# Mutating a minibinder against a DUF1905 protein from Agreia bicolorata

Target, a DUF1905 domain-containing protein: MKPVIFDAQLYSLPSTNAWVFVSLPLDASDEIRERTSVPRPGFGSVYVTATIGSTTWTTSIFPESGGGPYVLPVKKTVRSAEGIAVGDTATVTVEIDLSRY

Starting binder, 91 residues: DPEAEEYLKRFLDRLEYLKKNGGDEAKKNAKKLEKLMKKFPKEDVADLIKDVYKAFFGDDEDIEELSEEDLLSLVKFLIEKLEEYLKELQQ

The two are predicted to dock like this:
Amino acid sequence: MKPVIFDAQLYSLPSTNAWVFVSLPLDASDEIRERTSVPRPGFGSVYVTATIGSTTWTTSIFPESGGGPYVLPVKKTVRSAEGIAVGDTATVTVEIDLSRY
Amino acid sequence: DPEAEEYLKRFLDRLEYLKKNGGDEAKKNAKKLEKLMKKFPKEDVADLIKDVYKAFFGDDEDIEELSEEDLLSLVKFLIEKLEEYLKELQQ
């Protein structure tokens, strides 16, 4: 699958005020869901390699109910390294190794 | 998965800590998550806990050293994901 490159605003959820996310584009999320939809145990998280600025890390994206966009947690060490916070817009690259699925 | 089972074991110890020593909200959510996890295969729950923990904390913090605030946030996120999945199974 080609890398997904998008701009997204960092946000937090009311219930997890200290935790920060970006949402993937819906069209990319639909493709990821389709390409990883083989029957498998679990809750549908997908392993990815994410890049913001000069920081690249491995992590998971998590599905939202009803077929919405996947969410990508942006952990504290990444935010500190790139000097970004809730409300900022970042250019995000997400890469998936589909051979896992 | 031995790694996922280790994350589950360590998380369950912290969940028990919240049930005994947390504030009212932490106790309520810890008990809710405990009941909810029983509705799913143990292996799937273990994998979810590992994936969520790594996504939010990576290798930078031990689960035993998480603040009550961070631990409660982890509990609430897990509840949200398990409740979403349960709703999809009932549709």
């Amino acid at each position: 699958m080609k890398p997904v490159i998008f701009d997204a605003q960092l946000y937090s959820l009311p219930s997890t005020n200290a935790w920060v996310f970006v949402s993937l584009p819906l069209d990319a999320s639909d493709e990821i869901r389709e390409r990883t939809s083989v029957p498998r145990p679990g809750f549908g998280s997908v392993y990815v390699t994410a890049t913001i600025g000069s920081t690249t890390w491995t992590t998971s994206i998590f599905p939202e109910s009803g077929g919405g966009p996947y969410v990508l947690p942006v952990k504290k060490t990444v935010r500190s390294a790139e000097g970004i916070a809730v409300g900022d817009t970042a250019t995000v690259t997400v890469e998936i190794d589909l051979s896992r699925y | 998965d031995p790694e996922a089972e280790e994350y589950l074991k360590r998380f369950l110890d912290r969940l028990e800590y919240l049930k005994k020593n947390g504030g009212d909200e932490a106790k309520k959510n810890a008990k809710k998550l405990e009941k909810l996890m029983k509705k799913f295969p143990k292996e799937d729950v273990a994998d979810l806990i590992k994936d969520v923990y790594k996504a939010f904390f990576g290798d930078d913090e031990d689960i035993e050293e998480l603040s009550e605030e961070d631990l409660l946030s982890l509990v609430k996120f897990l509840i949200e994901k398990l409740e979403e999945y349960l709703k999809e199974l009932q549709q």

The site on the target combined strand residues, including Phe21, Tyr47, Phe62 and Pro73, with loops carrying Trp19, Phe43, Ser45 and Glu64. The binder faced it mainly with helices 3 and 4. All structures and effects on binding described here were computed, and none was measured. Each candidate was made from the current lead, the best design up to that point, and compared with it.

## D51M and E80S

Binder Asp51, on helix 3, hydrogen-bonded to target Ser45 and Tyr47 and lay against Tyr47 and Phe62. Binder Glu80, on helix 4, sat near the like-charged target Glu64. Together, the mutations left predicted affinity about as it was and were not kept.

Met51 spread over target Pro41, Ser45, Val46, Tyr47, Ser60 and Phe62, while Ser80 only grazed target Ser15. Broader packing and reduced repulsion may have offset the lost hydrogen bonds.

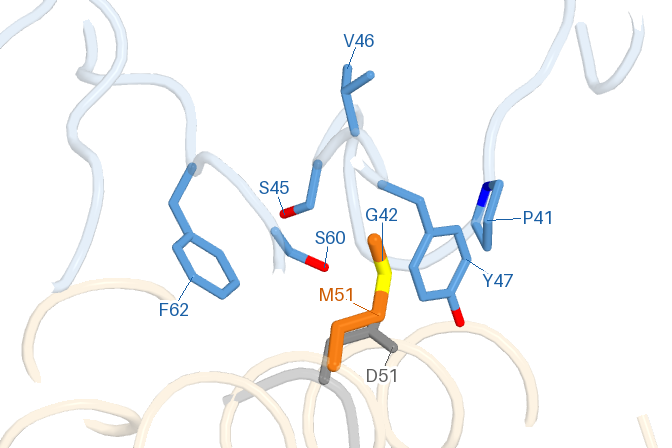
D51M beside target Ser45, Tyr47 and Phe62, with the old side chain gray, the new one orange and target residues blue. Throughout, dashed lines are the polar contacts of just the one model drawn; the text goes by what most predictions agree on, which may be fewer bonds.

## A55T and F56R

On binder helix 3, Ala55 touched target Phe62 and Pro73, and its neighbor Phe56 touched target Trp19, Phe21 and Pro73. The binder with both mutations roughly matched the current lead in predicted binding, so the lead stayed.

Thr55 kept alanine's partners, whereas Arg56 reached only target Trp19. Binder Asp51 traded its hydrogen bond to target Tyr47 for one to Ser60, and the backbone of binder Ser73 gained one to target Trp19. Gains and losses perhaps balanced.

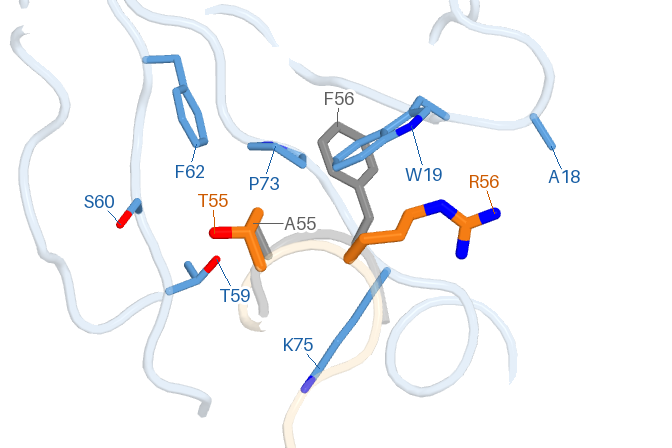
A55T and F56R with target Trp19, Phe62 and Pro73.

## L74Y

Binder Leu74, on helix 4, rested against target Trp19. Set against the current lead, the L74Y candidate was predicted to be an equivalent binder and was not adopted. Tyr74 met the same tryptophan, suggesting that an aromatic ring could replace leucine there without adding much.

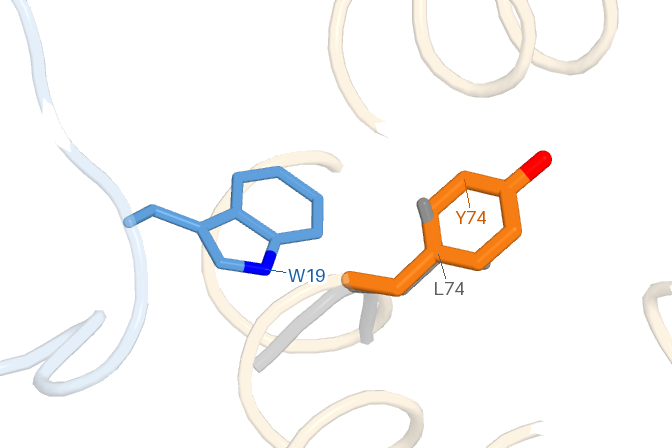
L74Y next to target Trp19.

## L48R and A55G

On helix 3, binder Leu48 contacted target Phe43, and binder Ala55 contacted target Phe62 and Pro73. Judged against the current lead, this candidate's predicted hold was looser, and it was dropped.

The binder shifted on the site. Arg48 still touched target Phe43 and hydrogen-bonded to the backbone of target Gly42, while the Gly55 backbone bonded to target Thr59. Binder Phe40 and Asp44 lost contact with Phe43. A charge in a hydrophobic cluster, the loss of alanine's packing or glycine's flexibility in a helix could each have contributed.

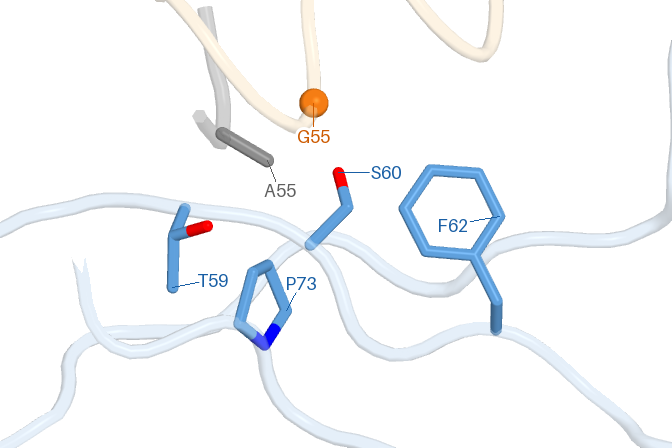
A55G with target Thr59, Phe62 and Pro73.

## D44L and L74R

Binder Asp44, on helix 3, lay against target Gly42 and Phe43, while binder Leu74 touched target Trp19. The mutations yielded a binder predicted to grip far less firmly than the current lead, and both were discarded.

No reliable bound arrangement emerged, so contacts could not explain the result. Arginine may have suited the hydrophobic position 74 poorly, where tyrosine had been tolerated, but D44L could also have been responsible.

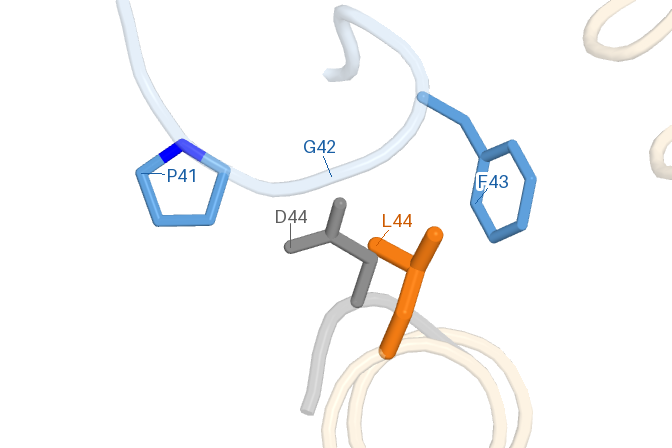
D44L with target Pro41, Gly42 and Phe43.

## S73N

Binder Ser73, on helix 4, contacted target Thr16 and Trp19. S73N left predicted affinity essentially unchanged, and the lead kept serine. Asn73 had the same partners, consistent with one small polar residue standing in for another.

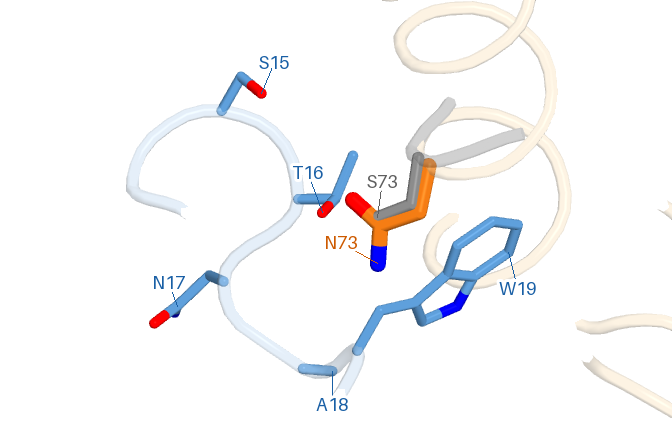
S73N beside target Thr16 and Trp19.

## E88Q

Binder Glu88, late in helix 4, only brushed target Ser65 and Gly66. The binder with E88Q was predicted to bind about as well as the current lead and was set aside. Gln88 remained just as peripheral, which probably explained why removing the charge mattered little.

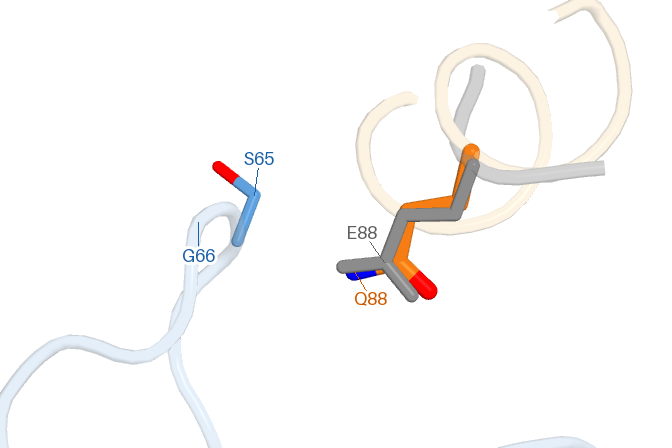
E88Q near target Ser65 and Gly66.

## K50R and K76D

Binder Lys50, on helix 3, scarcely reached target Tyr47, and binder Lys76, on helix 4, leaned on target Ser15. Set against the current lead, the candidate was an equivalent binder by prediction, and neither mutation was retained.

Arg50 formed a hydrogen bond to target Tyr47, while the shorter Asp76 made only glancing contact with target Ser15 and Thr16. A small gain may have cancelled a small loss.

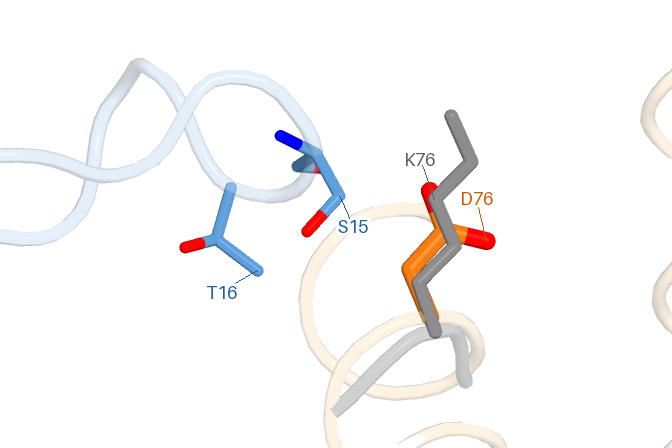
K76D near target Ser15 and Thr16.

## F56A and K81P

Binder Phe56 sat against target Trp19, Phe21 and Pro73. Binder Lys81, on helix 4, hydrogen-bonded to the backbone of target Pro63 and formed a salt bridge with target Glu64. The candidate's modelled hold was neither firmer nor looser, leaving the current lead in place.

Ala56 touched only target Trp19, and Pro81 lost both of lysine's polar links. Binder Glu80 and Glu84 were no longer close to target Glu64, and binder Glu69 gained a hydrogen bond to target Asn17. Opposing effects may have been hidden within the pair.

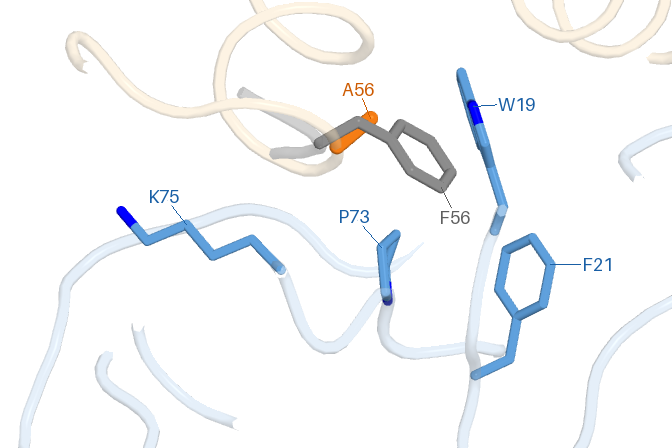
F56A with target Trp19, Phe21 and Pro73.

## L82Q and E84Q

On helix 4, binder Leu82 touched target Phe43, while binder Glu84 touched target Ser65 and lay near the negative target Glu64. The mutations yielded a binder predicted to grip more firmly, and it became the current lead.

Both glutamines kept the earlier packing partners, and the like-charge pairing at position 84 disappeared. Relief of that repulsion was a plausible cause, since glutamine preserves glutamate's shape without its charge, but neither mutation was tried alone.

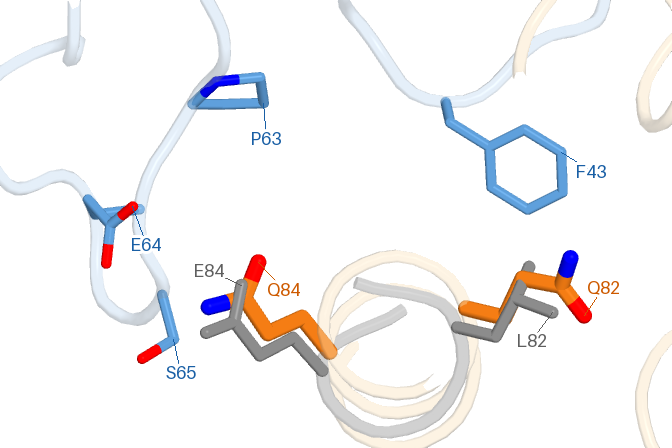
L82Q and E84Q with target Phe43, Glu64 and Ser65.

## L48N

Binder Leu48 lay against the ring of target Phe43. L48N weakened predicted affinity, so leucine stayed.

Asn48 touched target Gly42 and Phe43 and hydrogen-bonded to the latter's backbone. However, binder Phe40 lost contact with target Phe43, as did binder Asp51 with target Phe62. As in the candidate carrying Arg48, a new hydrogen bond apparently did not make up for disturbed hydrophobic packing.

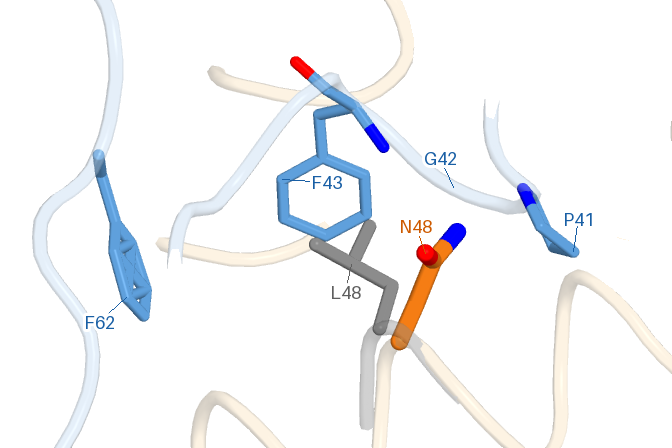
L48N with target Gly42, Phe43 and Phe62.

## D70F

Binder Asp70, on helix 4, made marginal contact with target Trp19. The binder with D70F underperformed the current lead in predicted binding and was dropped. Phe70 reached target Ala18, a contact that did not explain the decline. A large nonpolar ring may have been poorly suited to the rim of the interface.

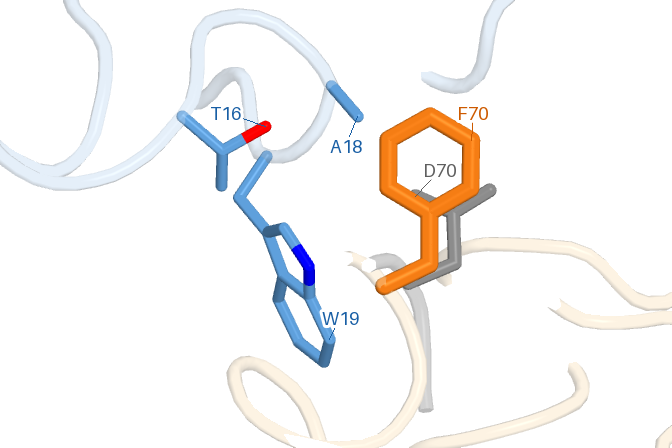
D70F near target Thr16, Ala18 and Trp19.

## S73Y

Binder Ser73 sat against target Thr16 and Trp19. Set against the current lead, S73Y was computed to be an equivalent binder and was not carried forward.

Tyr73 reached target Leu13, Trp19 and Phe21, and binder Asp70 gained hydrogen bonds to target Thr16 and Trp19. Meanwhile binder Phe77 lost target Trp19, and binder Asp51 lost target Ser45 and Phe62. The larger ring seemed to redistribute contacts without a net benefit.

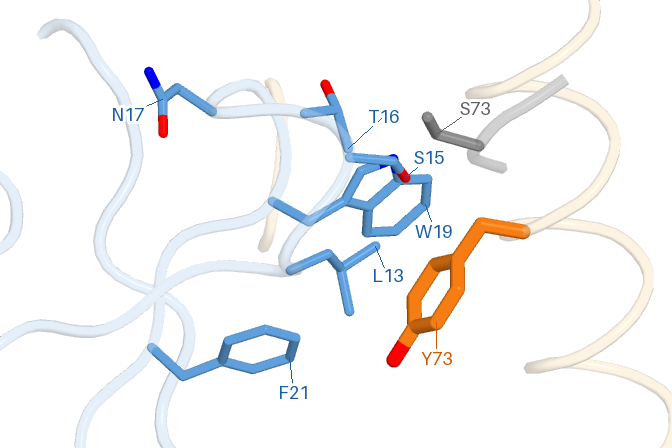
S73Y with target Leu13, Thr16, Trp19 and Phe21.

## E69D

Binder Glu69, on helix 4, lightly touched target Asn17. The E69D candidate's predicted hold was about as firm as that of the current lead, which remained. The shorter Asp69 made no lasting contact with the target, suggesting that the original one had contributed little.

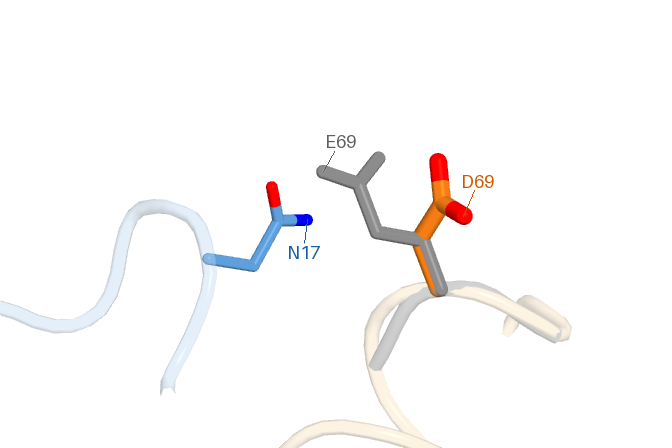
E69D and target Asn17.

## F77M

Binder Phe77, on helix 4, nestled among target Trp19, Phe21 and Phe62. F77M yielded a binder expected to grip less firmly than the current lead and was rejected. Met77 retained only target Trp19. Although hydrophobic, its slender chain probably could not bridge the aromatic patch as a broad ring did.

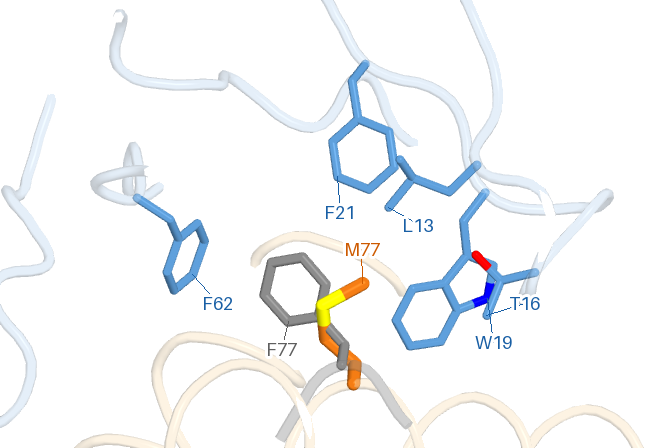
F77M with target Trp19, Phe21 and Phe62.

## L48I and D51Y

Binder Leu48 touched target Phe43, while binder Asp51 hydrogen-bonded to target Ser45 and Tyr47 and contacted Phe62. The mutations greatly weakened predicted affinity and were discarded.

Ile48 still touched target Phe43, along with Gly42. Tyr51 lay against target Pro41 and Gly42, abandoning all of aspartate's partners, which Met51 had continued to touch. That departure was a likely cause, although isoleucine's branching near the helix backbone could have contributed.

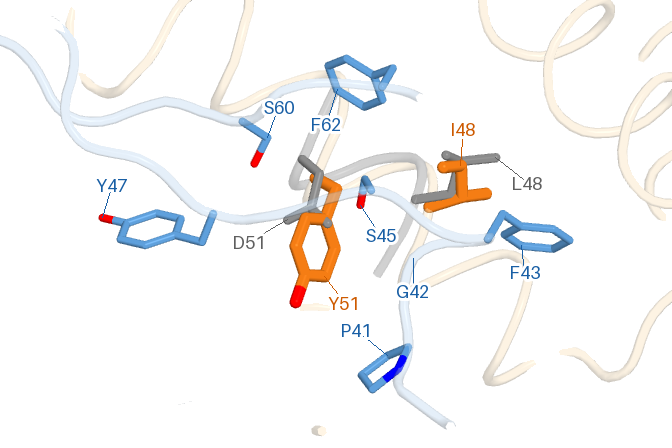
L48I and D51Y with target Pro41, Gly42, Phe43, Ser45 and Tyr47.

## F56A

In the current lead, binder Phe56 contacted target Trp19, Phe21 and Pro73. The binder with F56A was predicted to outbind that lead and replaced it.

Ala56 touched only target Trp19, so its contacts alone did not explain the gain. Removing a bulky ring may have let the helices settle better on the site. The earlier neutral pairs did not contradict this: K81P might have masked a benefit, and F56R had retained a large side chain. Both pairs had also been made on a different lead.

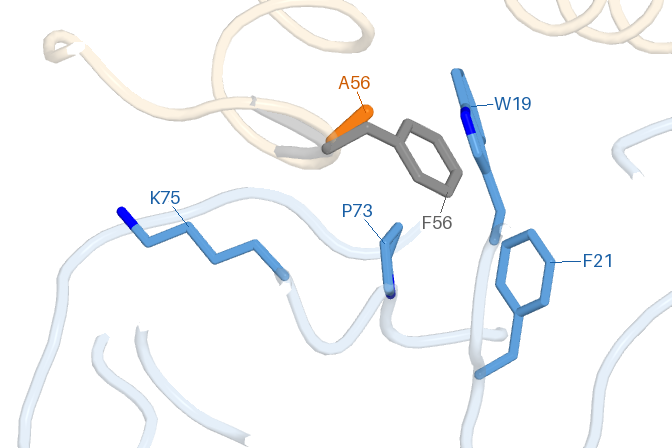
F56A beside target Trp19, Phe21, Pro73 and Lys75.

## The final design: F56A, L82Q and E84Q

Best design overall: DPEAEEYLKRFLDRLEYLKKNGGDEAKKNAKKLEKLMKKFPKEDVADLIKDVYKAAFGDDEDIEELSEEDLLSLVKFLIEKQEQYLKELQQ

With these three mutations, the binder was predicted to bind far better than the starting design, and its interface was modelled with confidence.

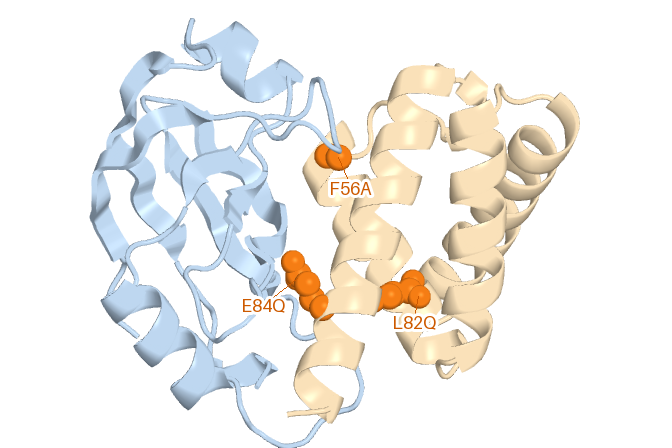
The whole final complex, with the target pale blue, the binder pale orange and side chains that differ from the start as orange spheres.

## What the predictions favored

The predictions favored hydrophobic side chains against the target's aromatic residues. Binder Phe77 spanned target Trp19, Phe21 and Phe62, supported by binder Val52, Ala55, Phe57 and Leu74, with tyrosine also tolerated at 74. Binder Leu48, alongside Phe40 and Tyr85, covered target Phe43. More bulk was not always useful, since alanine did better than phenylalanine at binder position 56.

Among the binder's polar residues, the best design kept Asp51 bonded to target Ser45 and Tyr47, and Lys81 paired with target Glu64, though both were replaced in double mutants without net loss. Neutral glutamines at binder positions 82 and 84 were favored as a pair. The changes tried at 50, 69, 73, 76, 80 and 88 came with little net effect.

The predictions argued against asparagine at binder position 48, phenylalanine at 70 and methionine at 77. They also disfavored L48R with A55G and, most strongly, D44L with L74R and L48I with D51Y, without resolving which member of each pair was responsible.